# Side-chain substitutions in an antibody Fv against a VOC domain-containing protein

The target is a VOC domain-containing protein.

Target sequence: MLKLKRIDNMDIVTRDVGRLVDFYHGILGLDFFLPYAPGQSWAAIDLGNLTLYVLKTELGQPAPRRAATGAQNPPGLDSIAFEVEDLDEAMAALEGKVEWVAAQIGTWRHASGTHYRFRAFYDPDGNKLFVTEPHKVPVA

Starting Fv, numbered sequentially along each chain: VH: QVQLQESGPELVKPGASVKISCKASGYTFIHNLMSWVKQSNGKSLEWIGIILENYGLTNYNQKFKGKATLTVDQASSTAYMQLNSLTSEDSAVYYCVRYTGVPRFADYWGQGTTLTVSS VL: DIVLTQSPSSIYASLGERVTLTCKASQDLGKRVNWFQQKPGKSPKTLIYRSSNLADGVPSRFSGGGSGQDYSLTISSLEFEDIGIYYCLQYNKNPMTFGGGTRLEIK

Predicted structure:
Amino acid sequence: MLKLKRIDNMDIVTRDVGRLVDFYHGILGLDFFLPYAPGQSWAAIDLGNLTLYVLKTELGQPAPRRAATGAQNPPGLDSIAFEVEDLDEAMAALEGKVEWVAAQIGTWRHASGTHYRFRAFYDPDGNKLFVTEPHKVPVA
Amino acid sequence: QVQLQESGPELVKPGASVKISCKASGYTFIHNLMSWVKQSNGKSLEWIGIILENYGLTNYNQKFKGKATLTVDQASSTAYMQLNSLTSEDSAVYYCVRYTGVPRFADYWGQGTTLTVSS
Amino acid sequence: DIVLTQSPSSIYASLGERVTLTCKASQDLGKRVNWFQQKPGKSPKTLIYRSSNLADGVPSRFSGGGSGQDYSLTISSLEFEDIGIYYCLQYNKNPMTFGGGTRLEIK
Repeated sequence: MLKLKRIDNMDIVTRDVGRLVDFYHGILGLDFFLPYAPGQSWAAIDLGNLTLYVLKTELGQPAPRRAATGAQNPPGLDSIAFEVEDLDEAMAALEGKVEWVAAQIGTWRHASGTHYRFRAFYDPDGNKLFVTEPHKVPVA
Repeated sequence: QVQLQESGPELVKPGASVKISCKASGYTFIHNLMSWVKQSNGKSLEWIGIILENYGLTNYNQKFKGKATLTVDQASSTAYMQLNSLTSEDSAVYYCVRYTGVPRFADYWGQGTTLTVSS
Repeated sequence: DIVLTQSPSSIYASLGERVTLTCKASQDLGKRVNWFQQKPGKSPKTLIYRSSNLADGVPSRFSGGGSGQDYSLTISSLEFEDIGIYYCLQYNKNPMTFGGGTRLEIK
């Protein structure tokens, strides 16, 4: 029986490693898994539960920026979502530092009353990222 | 289990170049990181550089830029370090070291390659 | 470059004794410190990674700790097989750097 335990790592391929490092490390505050020096053609960023590799490519055309609505995007992985403790604090920390996908925050709601708020923004290559608050559940 | 086998000892003259090999066996990893370390006088340890083998992407200690060149042969799972313009100060034991990813950061060391540069 | 100062440079201790080695950095390392043991004629072996995590197959008498600029390795009860040189390594900032080593001997 196949038993998947966890995601071990993720790769982002880019033409500008330094720019992505400045974003993921400098703006999002993620620590390095291995030391990084300016001009290095790769980086390893520690997400705690997996490693994010940022890898230089010399080839390829940029992928289209991911649209807000997933149904308007070509097939493929669409986004990465980061859970935060407090969405309002996270948005205040990111204000003026990121390009938001939409002006409005989103809310996901389930018939059970479970809900949470989220907001999407872009990394410098146009990949779609979210900050999400923890799921809020009704009191029994 | 990772095993690292380095090439045998080298005795060379000043001004020559040498290429030390490190063959990895015992498992496959998605991102194979190979580092190289110099040990001088049986004690002093210095980091030389690192290669992300699947991509051939390198990073060097500035002290060793121009001295050392790291490469990999994907077909044989063998990493190489070439040392150029050898002097007596390059006489040392050279180790390859493999790092693994999160959540565990573990090192596997080769047995060492003794390089003697003799006039 | 980040300088790691290990002390003492040599330890002479009795079997069963508790031994503590220190590694002091010139700047904050964020716990990105490994400890290695090198027995005579052998390659280094990792004992502790990321300041306090015991590497696989390392006896539980070894432990590590510290934060910021100050890190330590402790052997709770010294055994004959523990003779060798112990090094710390920082990987917080490029280039990675090693301490000068602490030689451990049995009296």

All structures and binding outcomes here are computed predictions about the interface, and none has been measured.

## 1. Heavy-chain G101K

Heavy-chain Gly101 lies in CDR-H3. Its contacts are unknown because the starting design, initially the running best, cannot be placed reliably on the target. In the prediction, the G101K mutant looks like neither a better nor a worse binder. Its placement is also uncertain, and glycine stays.

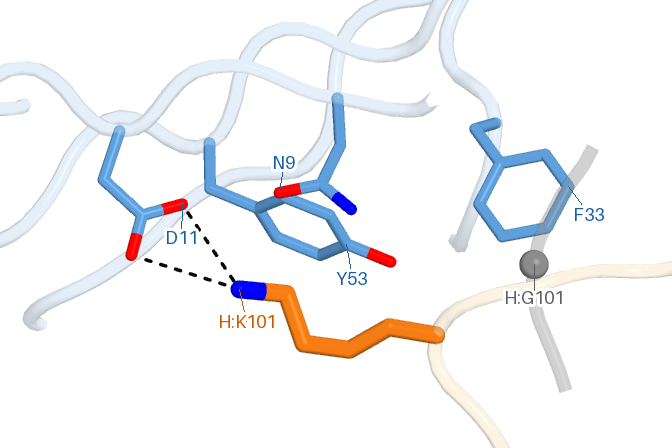
Heavy-chain G101K, with the old residue gray, the new one orange and target Asn9, Asp11, Phe33 and Tyr53 blue. Here and below, any dashes link polar atoms that lie close in one sampled model; only those that persist from model to model count as bonds in the text.

## 2. Heavy-chain F105M + light-chain Y91F

These substitutions replace a CDR-H3 ring with a flexible chain and remove a CDR-L3 hydroxyl, both without known partners. The modelled complex holds together about as tightly as that of the running best. No dependable contacts emerge, and neither change is kept.

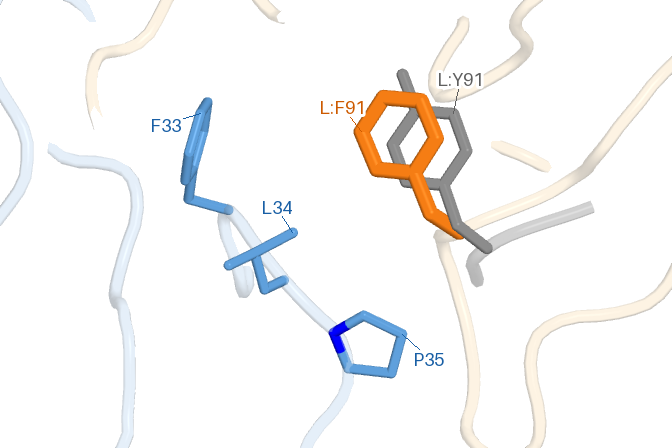
Light-chain Y91F with target Phe33, Leu34 and Pro35.

## 3. Heavy-chain Y55K + light-chain Y91F

The same light-chain substitution now accompanies a lysine in CDR-H2, where the tyrosine's contacts are unknown. Predicted affinity stands about level with that of the running best. The binding orientation remains unresolved, and both tyrosines stay.

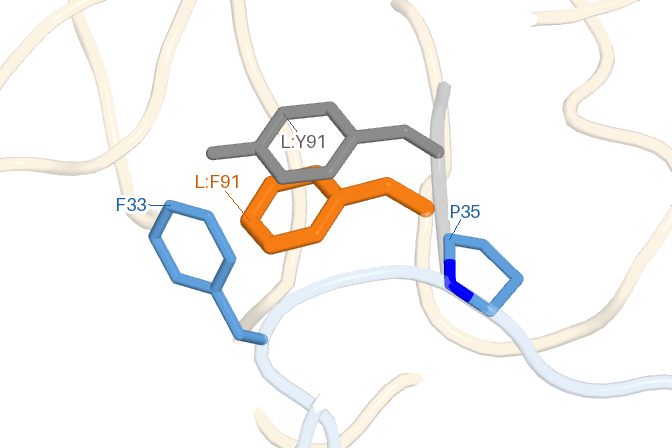
Light-chain Y91F with target Phe33 and Pro35.

## 4. Heavy-chain I50L + L52I

Two CDR-H2 side chains with no established partners change their branching. As a result, computed affinity holds, and neither substitution is kept. Both new residues rest against target Trp42, which suggests that its ring accepts aliphatic neighbours, though these isomers bring no evident advantage.

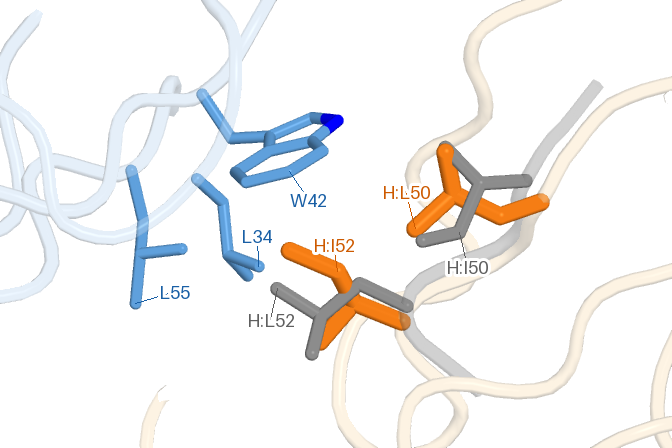
Heavy-chain I50L + L52I with target Leu34, Trp42 and Leu55.

## 5. Heavy-chain V102N + light-chain R32H

This mutant replaces a CDR-H3 valine and a CDR-L1 arginine, whose contacts are undetermined. It is predicted to bind about as strongly as the running best.

Heavy-chain Asn102 hydrogen-bonds to target Arg6, Thr51 and the Leu50 backbone. Light-chain His32 lies against target Asp31 and bonds to the Phe32 backbone. These bonds may only repay the cost of taking polar groups out of water. The pair is dropped.

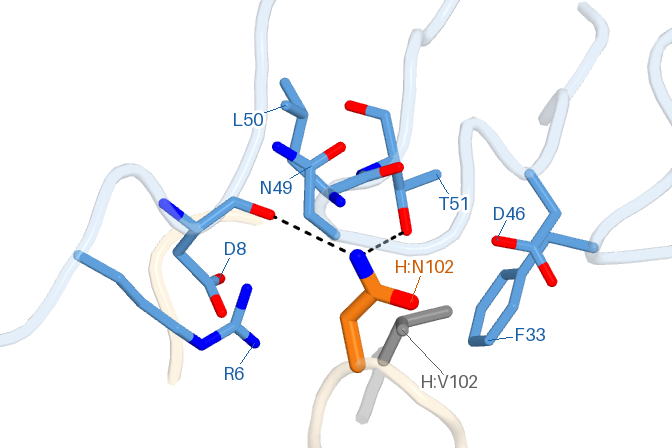
Heavy-chain V102N with target Arg6, Leu50 and Thr51.

## 6. Heavy-chain F29W + T100S

A CDR-H1 ring grows and a CDR-H3 threonine loses its methyl, with no earlier contacts to compare. Interaction with the target is expected to be essentially unaffected. Heavy-chain Trp29 finds no lasting partner and Ser100 only grazes target Phe33, so both probably contribute little. Neither is retained.

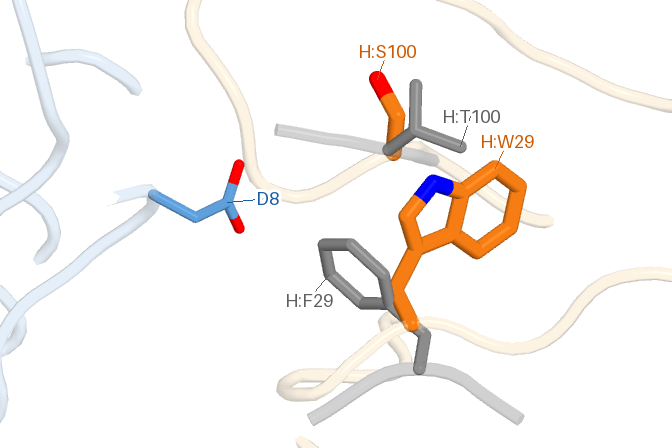
Heavy-chain F29W + T100S with target Asp8.

## 7. Heavy-chain F105Y

This substitution adds a hydroxyl to a CDR-H3 ring whose partners are still unknown. The modelled mutant looks no better or worse a binder than the running best. The tyrosine merely brushes target Phe33, probably too lightly to matter, and phenylalanine stays.

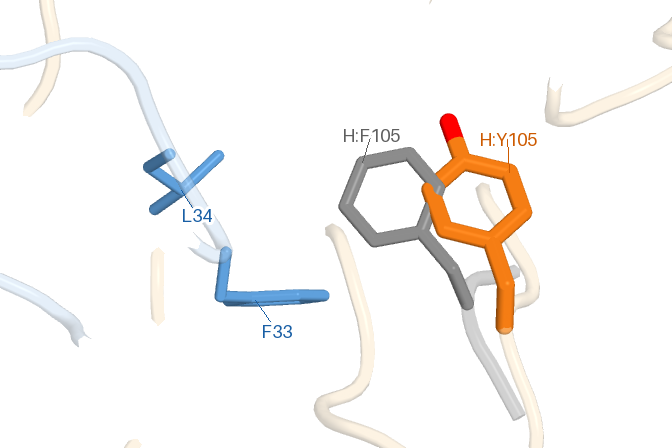
Heavy-chain F105Y with target Phe33 and Leu34.

## 8. Heavy-chain L57I + V102I + light-chain R32V + K93L

Conservative changes in CDR-H2 and CDR-H3 accompany the removal of positive charges from CDR-L1 and CDR-L3, all without known contacts. The predicted complex is about as tight as that of the running best. The added hydrophobicity yields no settled orientation, and nothing is carried forward.

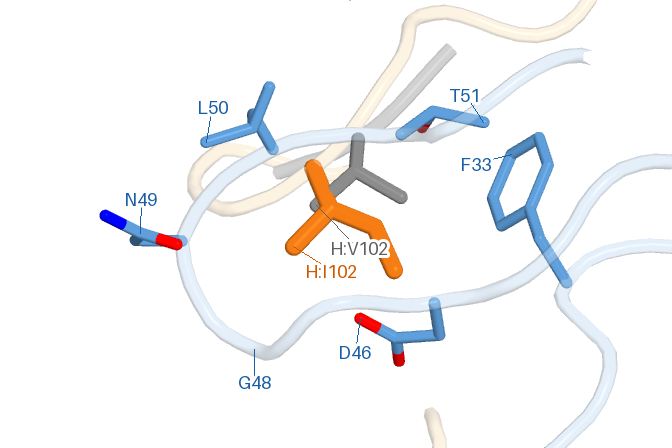
Heavy-chain V102I with target Phe33, Asn49, Leu50 and Thr51.

## 9. Heavy-chain L52S + G101L

CDR-H2 loses a leucine and CDR-H3 gains one, at sites whose original contacts are unresolved. Predicted affinity stands below that of the running best, and the pair is discarded. With no reliable placement of the mutant, contacts cannot explain the loss or assign it to either substitution.

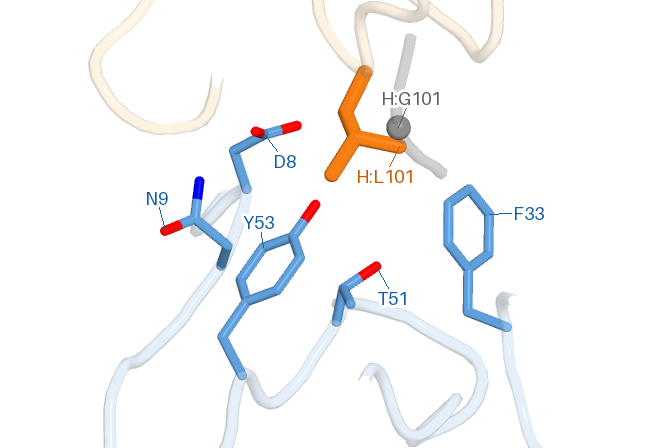
Heavy-chain G101L with target Phe33, Thr51 and Tyr53.

## 10. Heavy-chain I30T + H31M + N59H + light-chain Y91F

These substitutions span CDR-H1, CDR-H2 and CDR-L3, again with no known partners for the old residues. Computed affinity holds. The mutant has no trustworthy binding geometry to interpret, and the starting design remains the running best.

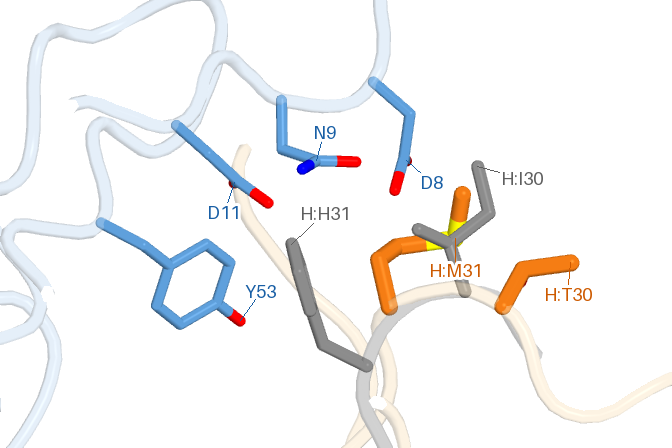
Heavy-chain I30T + H31M with target Asp8, Asn9, Asp11 and Tyr53.

## 11. Heavy-chain P103D

An acidic residue replaces a CDR-H3 proline with undetermined contacts. The mutant is predicted to bind the target more strongly than the running best.

Heavy-chain Asp103 forms a salt bridge with target Arg6. This charge pair plausibly helps locate the loop, although releasing proline's backbone constraint may also contribute. P103D is carried forward.

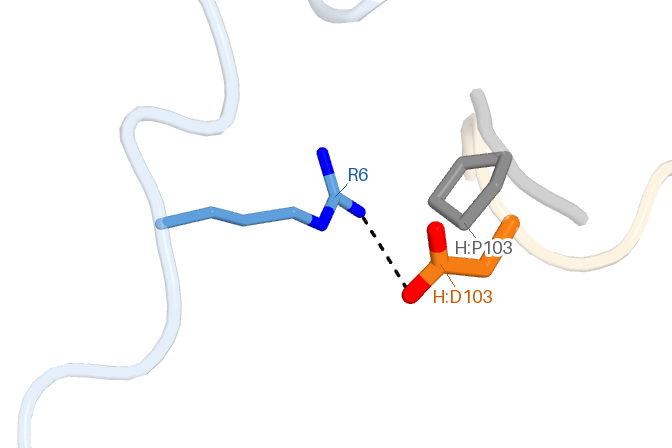
Heavy-chain P103D with target Arg6.

## 12. Heavy-chain H31K + G101I

In the running best, heavy-chain His31 of CDR-H1 lies against target Asn9 and Tyr53 and hydrogen-bonds to Asp11. Heavy-chain Gly101 has no stable partner. With both replaced, interaction with the target is predicted to be favoured.

Heavy-chain Lys31 forms a salt bridge with target Asp11, hydrogen-bonds to Asn9 and still touches Tyr53. Heavy-chain Ile101 nestles among target Phe33, Leu34, Thr51 and Tyr53. Charge pairing and nonpolar burial could both help, and both substitutions are kept. The similar G101L appeared in a poorer mutant, but that one included L52S and lacked P103D, so it cannot rank leucine against isoleucine.

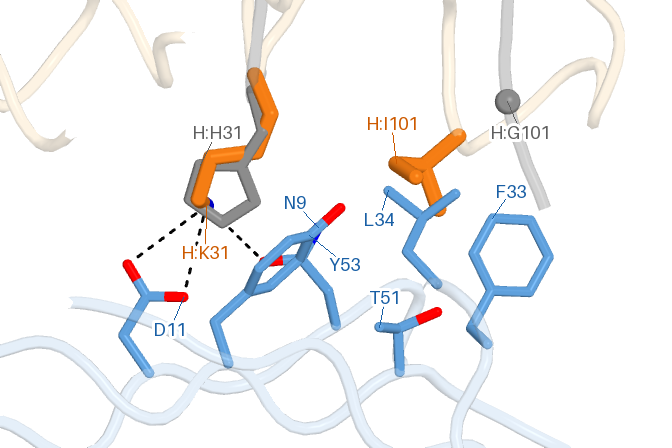
Heavy-chain H31K + G101I with target Asn9, Asp11, Phe33, Leu34, Thr51 and Tyr53.

## 13. Heavy-chain T58A

Heavy-chain Thr58 in CDR-H2 hydrogen-bonds through its backbone to target Ser41. In the prediction, the T58A mutant looks like a better binder than the running best.

Alanine preserves that bond, and neighbouring heavy-chain Asn59 gains a hydrogen bond to the same serine. A smaller side chain may let this segment sit more comfortably against the target. T58A is carried forward.

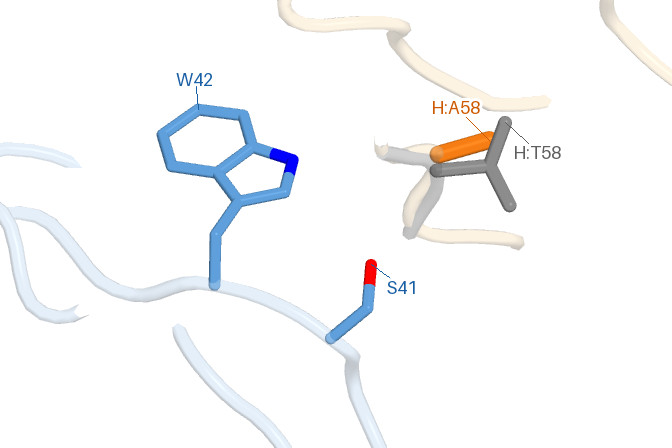
Heavy-chain T58A with target Ser41 and Trp42.

## 14. Heavy-chain Y99W + V102R + F105I + light-chain N94S

In CDR-H3, Tyr99 and Val102 make no persistent contact, and Phe105 only skims target Phe33. Light-chain Asn94 in CDR-L3 rests on target Pro35, Tyr36 and Ala37. The mutant's modelled complex is tighter than that of the running best, and all four substitutions are kept.

Heavy-chain Trp99 reaches target Leu34. Heavy-chain Arg102 forms a salt bridge with target Asp8 and bonds to its backbone, despite approaching the like-charged Arg6. Heavy-chain Ile105 has no steady partner, while light-chain Ser94 keeps target Pro35 and Ala37.

Elsewhere, heavy-chain Leu52 meets target Tyr53, heavy-chain Arg104 meets target Phe33 and light-chain Tyr91 meets target Leu34, while heavy-chain Leu57 stops packing against target Trp42. Wider hydrophobic coverage and the new charge pair may explain the gain, but no substitution is isolated.

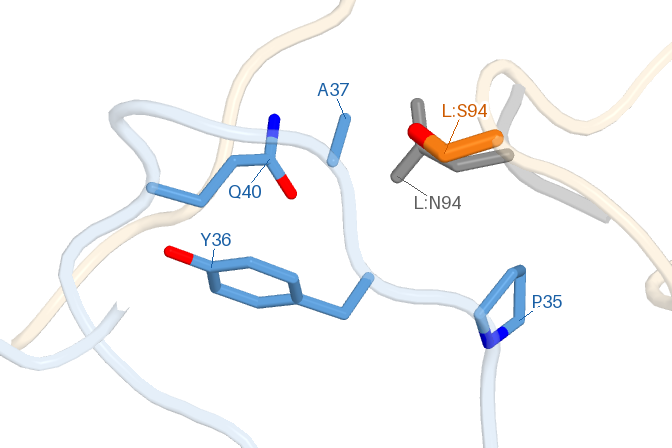
Light-chain N94S with target Pro35, Tyr36, Ala37 and Gln40.

## 15. Heavy-chain T100I

Heavy-chain Thr100 in CDR-H3 has no consistent target contact. Predicted affinity after T100I stands about level with that of the running best. Isoleucine also finds no partner, and small packing gains and losses in CDR-H2 may cancel. Threonine stays.

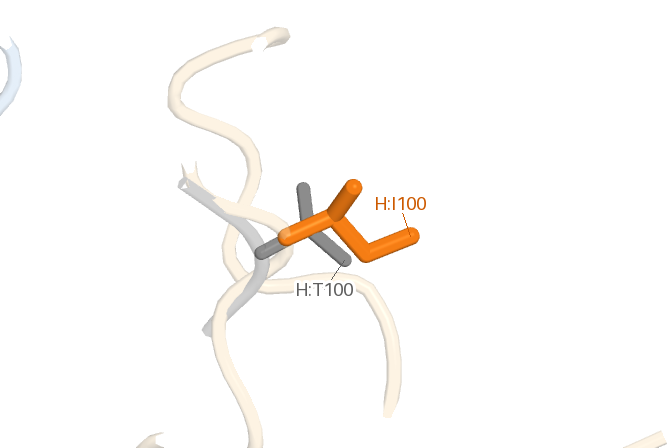
Heavy-chain T100I, with no target residue near enough to be drawn.

## 16. Heavy-chain L57F + A58R

Heavy-chain Leu57 lies against target Ser41 and Leu55, and its backbone bonds to Trp42. The heavy-chain Ala58 backbone bonds to target Ser41. As a result of L57F + A58R, predicted affinity decreases sharply.

Heavy-chain Phe57 touches target Trp42 and Leu55, while heavy-chain Arg58 hardly reaches that tryptophan. Both backbone bonds disappear, as do the bonds from heavy-chain Asn59 to target Ser41. The added bulk probably displaces this CDR-H2 segment, and new contacts from light-chain Arg32 to target Asp31 and Phe32 do not compensate. Neither substitution is kept.

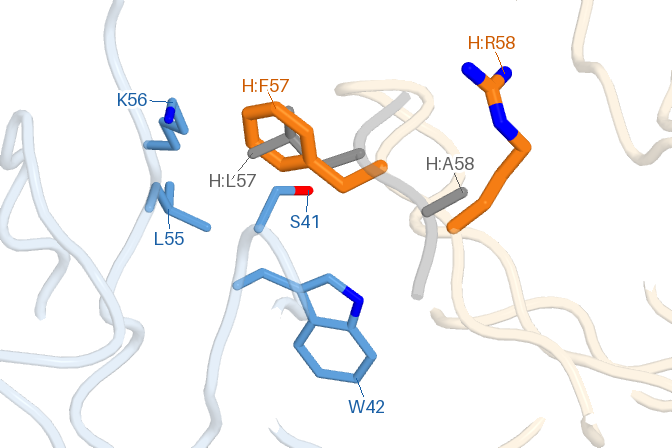
Heavy-chain L57F + A58R with target Ser41, Trp42, Leu55 and Lys56.

## 17. Heavy-chain L33F + L57A

Heavy-chain Leu33 in CDR-H1 touches target Trp42, while the heavy-chain Leu57 side chain covers target Ser41 and Leu55. The mutant is predicted to bind far less strongly than the running best.

Heavy-chain Phe33 contacts target Phe33, Leu34, Trp42 and Tyr53, but heavy-chain Ala57 retains only the backbone bond to target Trp42. Heavy-chain Tyr55 trades its bond to target Asp11 for one to the Lys56 backbone, and light-chain Tyr91 loses target Leu34. The ring may crowd its neighbours, the alanine may leave a gap, or both. The pair is discarded.

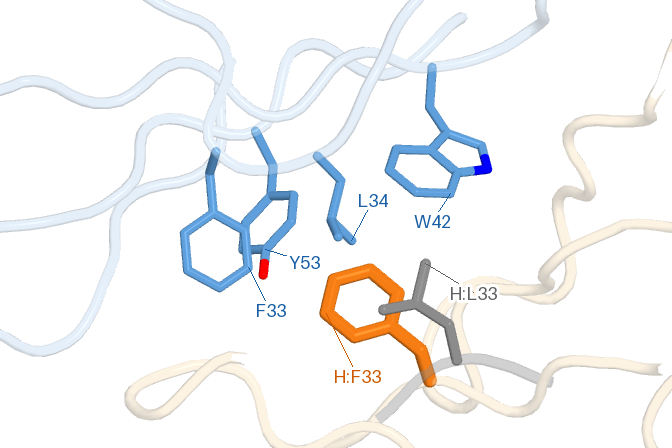
Heavy-chain L33F with target Phe33, Leu34, Trp42 and Tyr53.

## The resulting design

The overall best is mutant 14, carrying heavy-chain H31K + T58A + Y99W + G101I + V102R + P103D + F105I and light-chain N94S. It is predicted to bind far better than the starting design, with moderate confidence in its interface.

Final sequence: VH: QVQLQESGPELVKPGASVKISCKASGYTFIKNLMSWVKQSNGKSLEWIGIILENYGLANYNQKFKGKATLTVDQASSTAYMQLNSLTSEDSAVYYCVRWTIRDRIADYWGQGTTLTVSS VL: DIVLTQSPSSIYASLGERVTLTCKASQDLGKRVNWFQQKPGKSPKTLIYRSSNLADGVPSRFSGGGSGQDYSLTISSLEFEDIGIYYCLQYNKSPMTFGGGTRLEIK

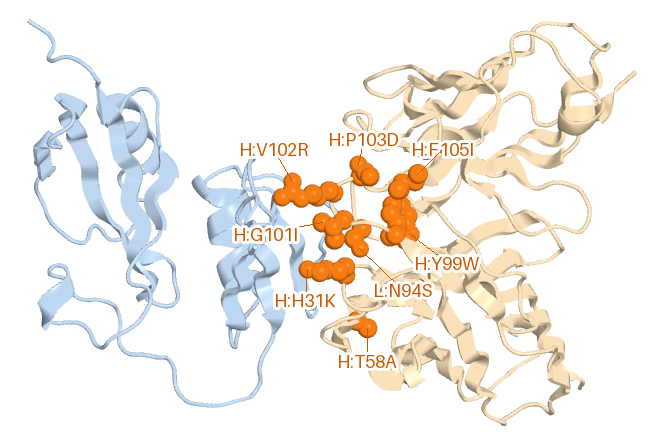
The whole final complex, with the target pale blue, the binder pale orange and side chains that differ from the start as orange spheres.

## What this target wants from a binder

The predictions favour hydrophobic cover for target Phe33, Leu34, Trp42 and Tyr53. Aliphatic side chains at heavy-chain 33, 50, 52 and 101 supply it, along with tryptophan at 99. Light-chain Tyr91, Ser94 and Met96 extend the contact over target Pro35.

They also favour hydrogen bonds, many involving backbone, between heavy-chain 57 to 60 and target Gln40 to Trp42. Leucine at heavy-chain 57, a small residue at 58 and asparagine at 59 suit this arrangement.

Complementary charges appear useful around this core: heavy-chain Arg102 pairs with target Asp8, and light-chain Arg32 with target Asp31. Heavy-chain Asp103 and Lys31 form salt bridges when introduced, but neither is among the final contacts, where heavy-chain Tyr55 bonds to target Asp11. Their lasting roles are therefore less certain.

The predictions argue against enlarging heavy-chain 57 and 58 together, and against pairing a ring at heavy-chain 33 with alanine at 57. Both mutants gain some contacts, but at the cost of hydrogen bonds and packing already in place.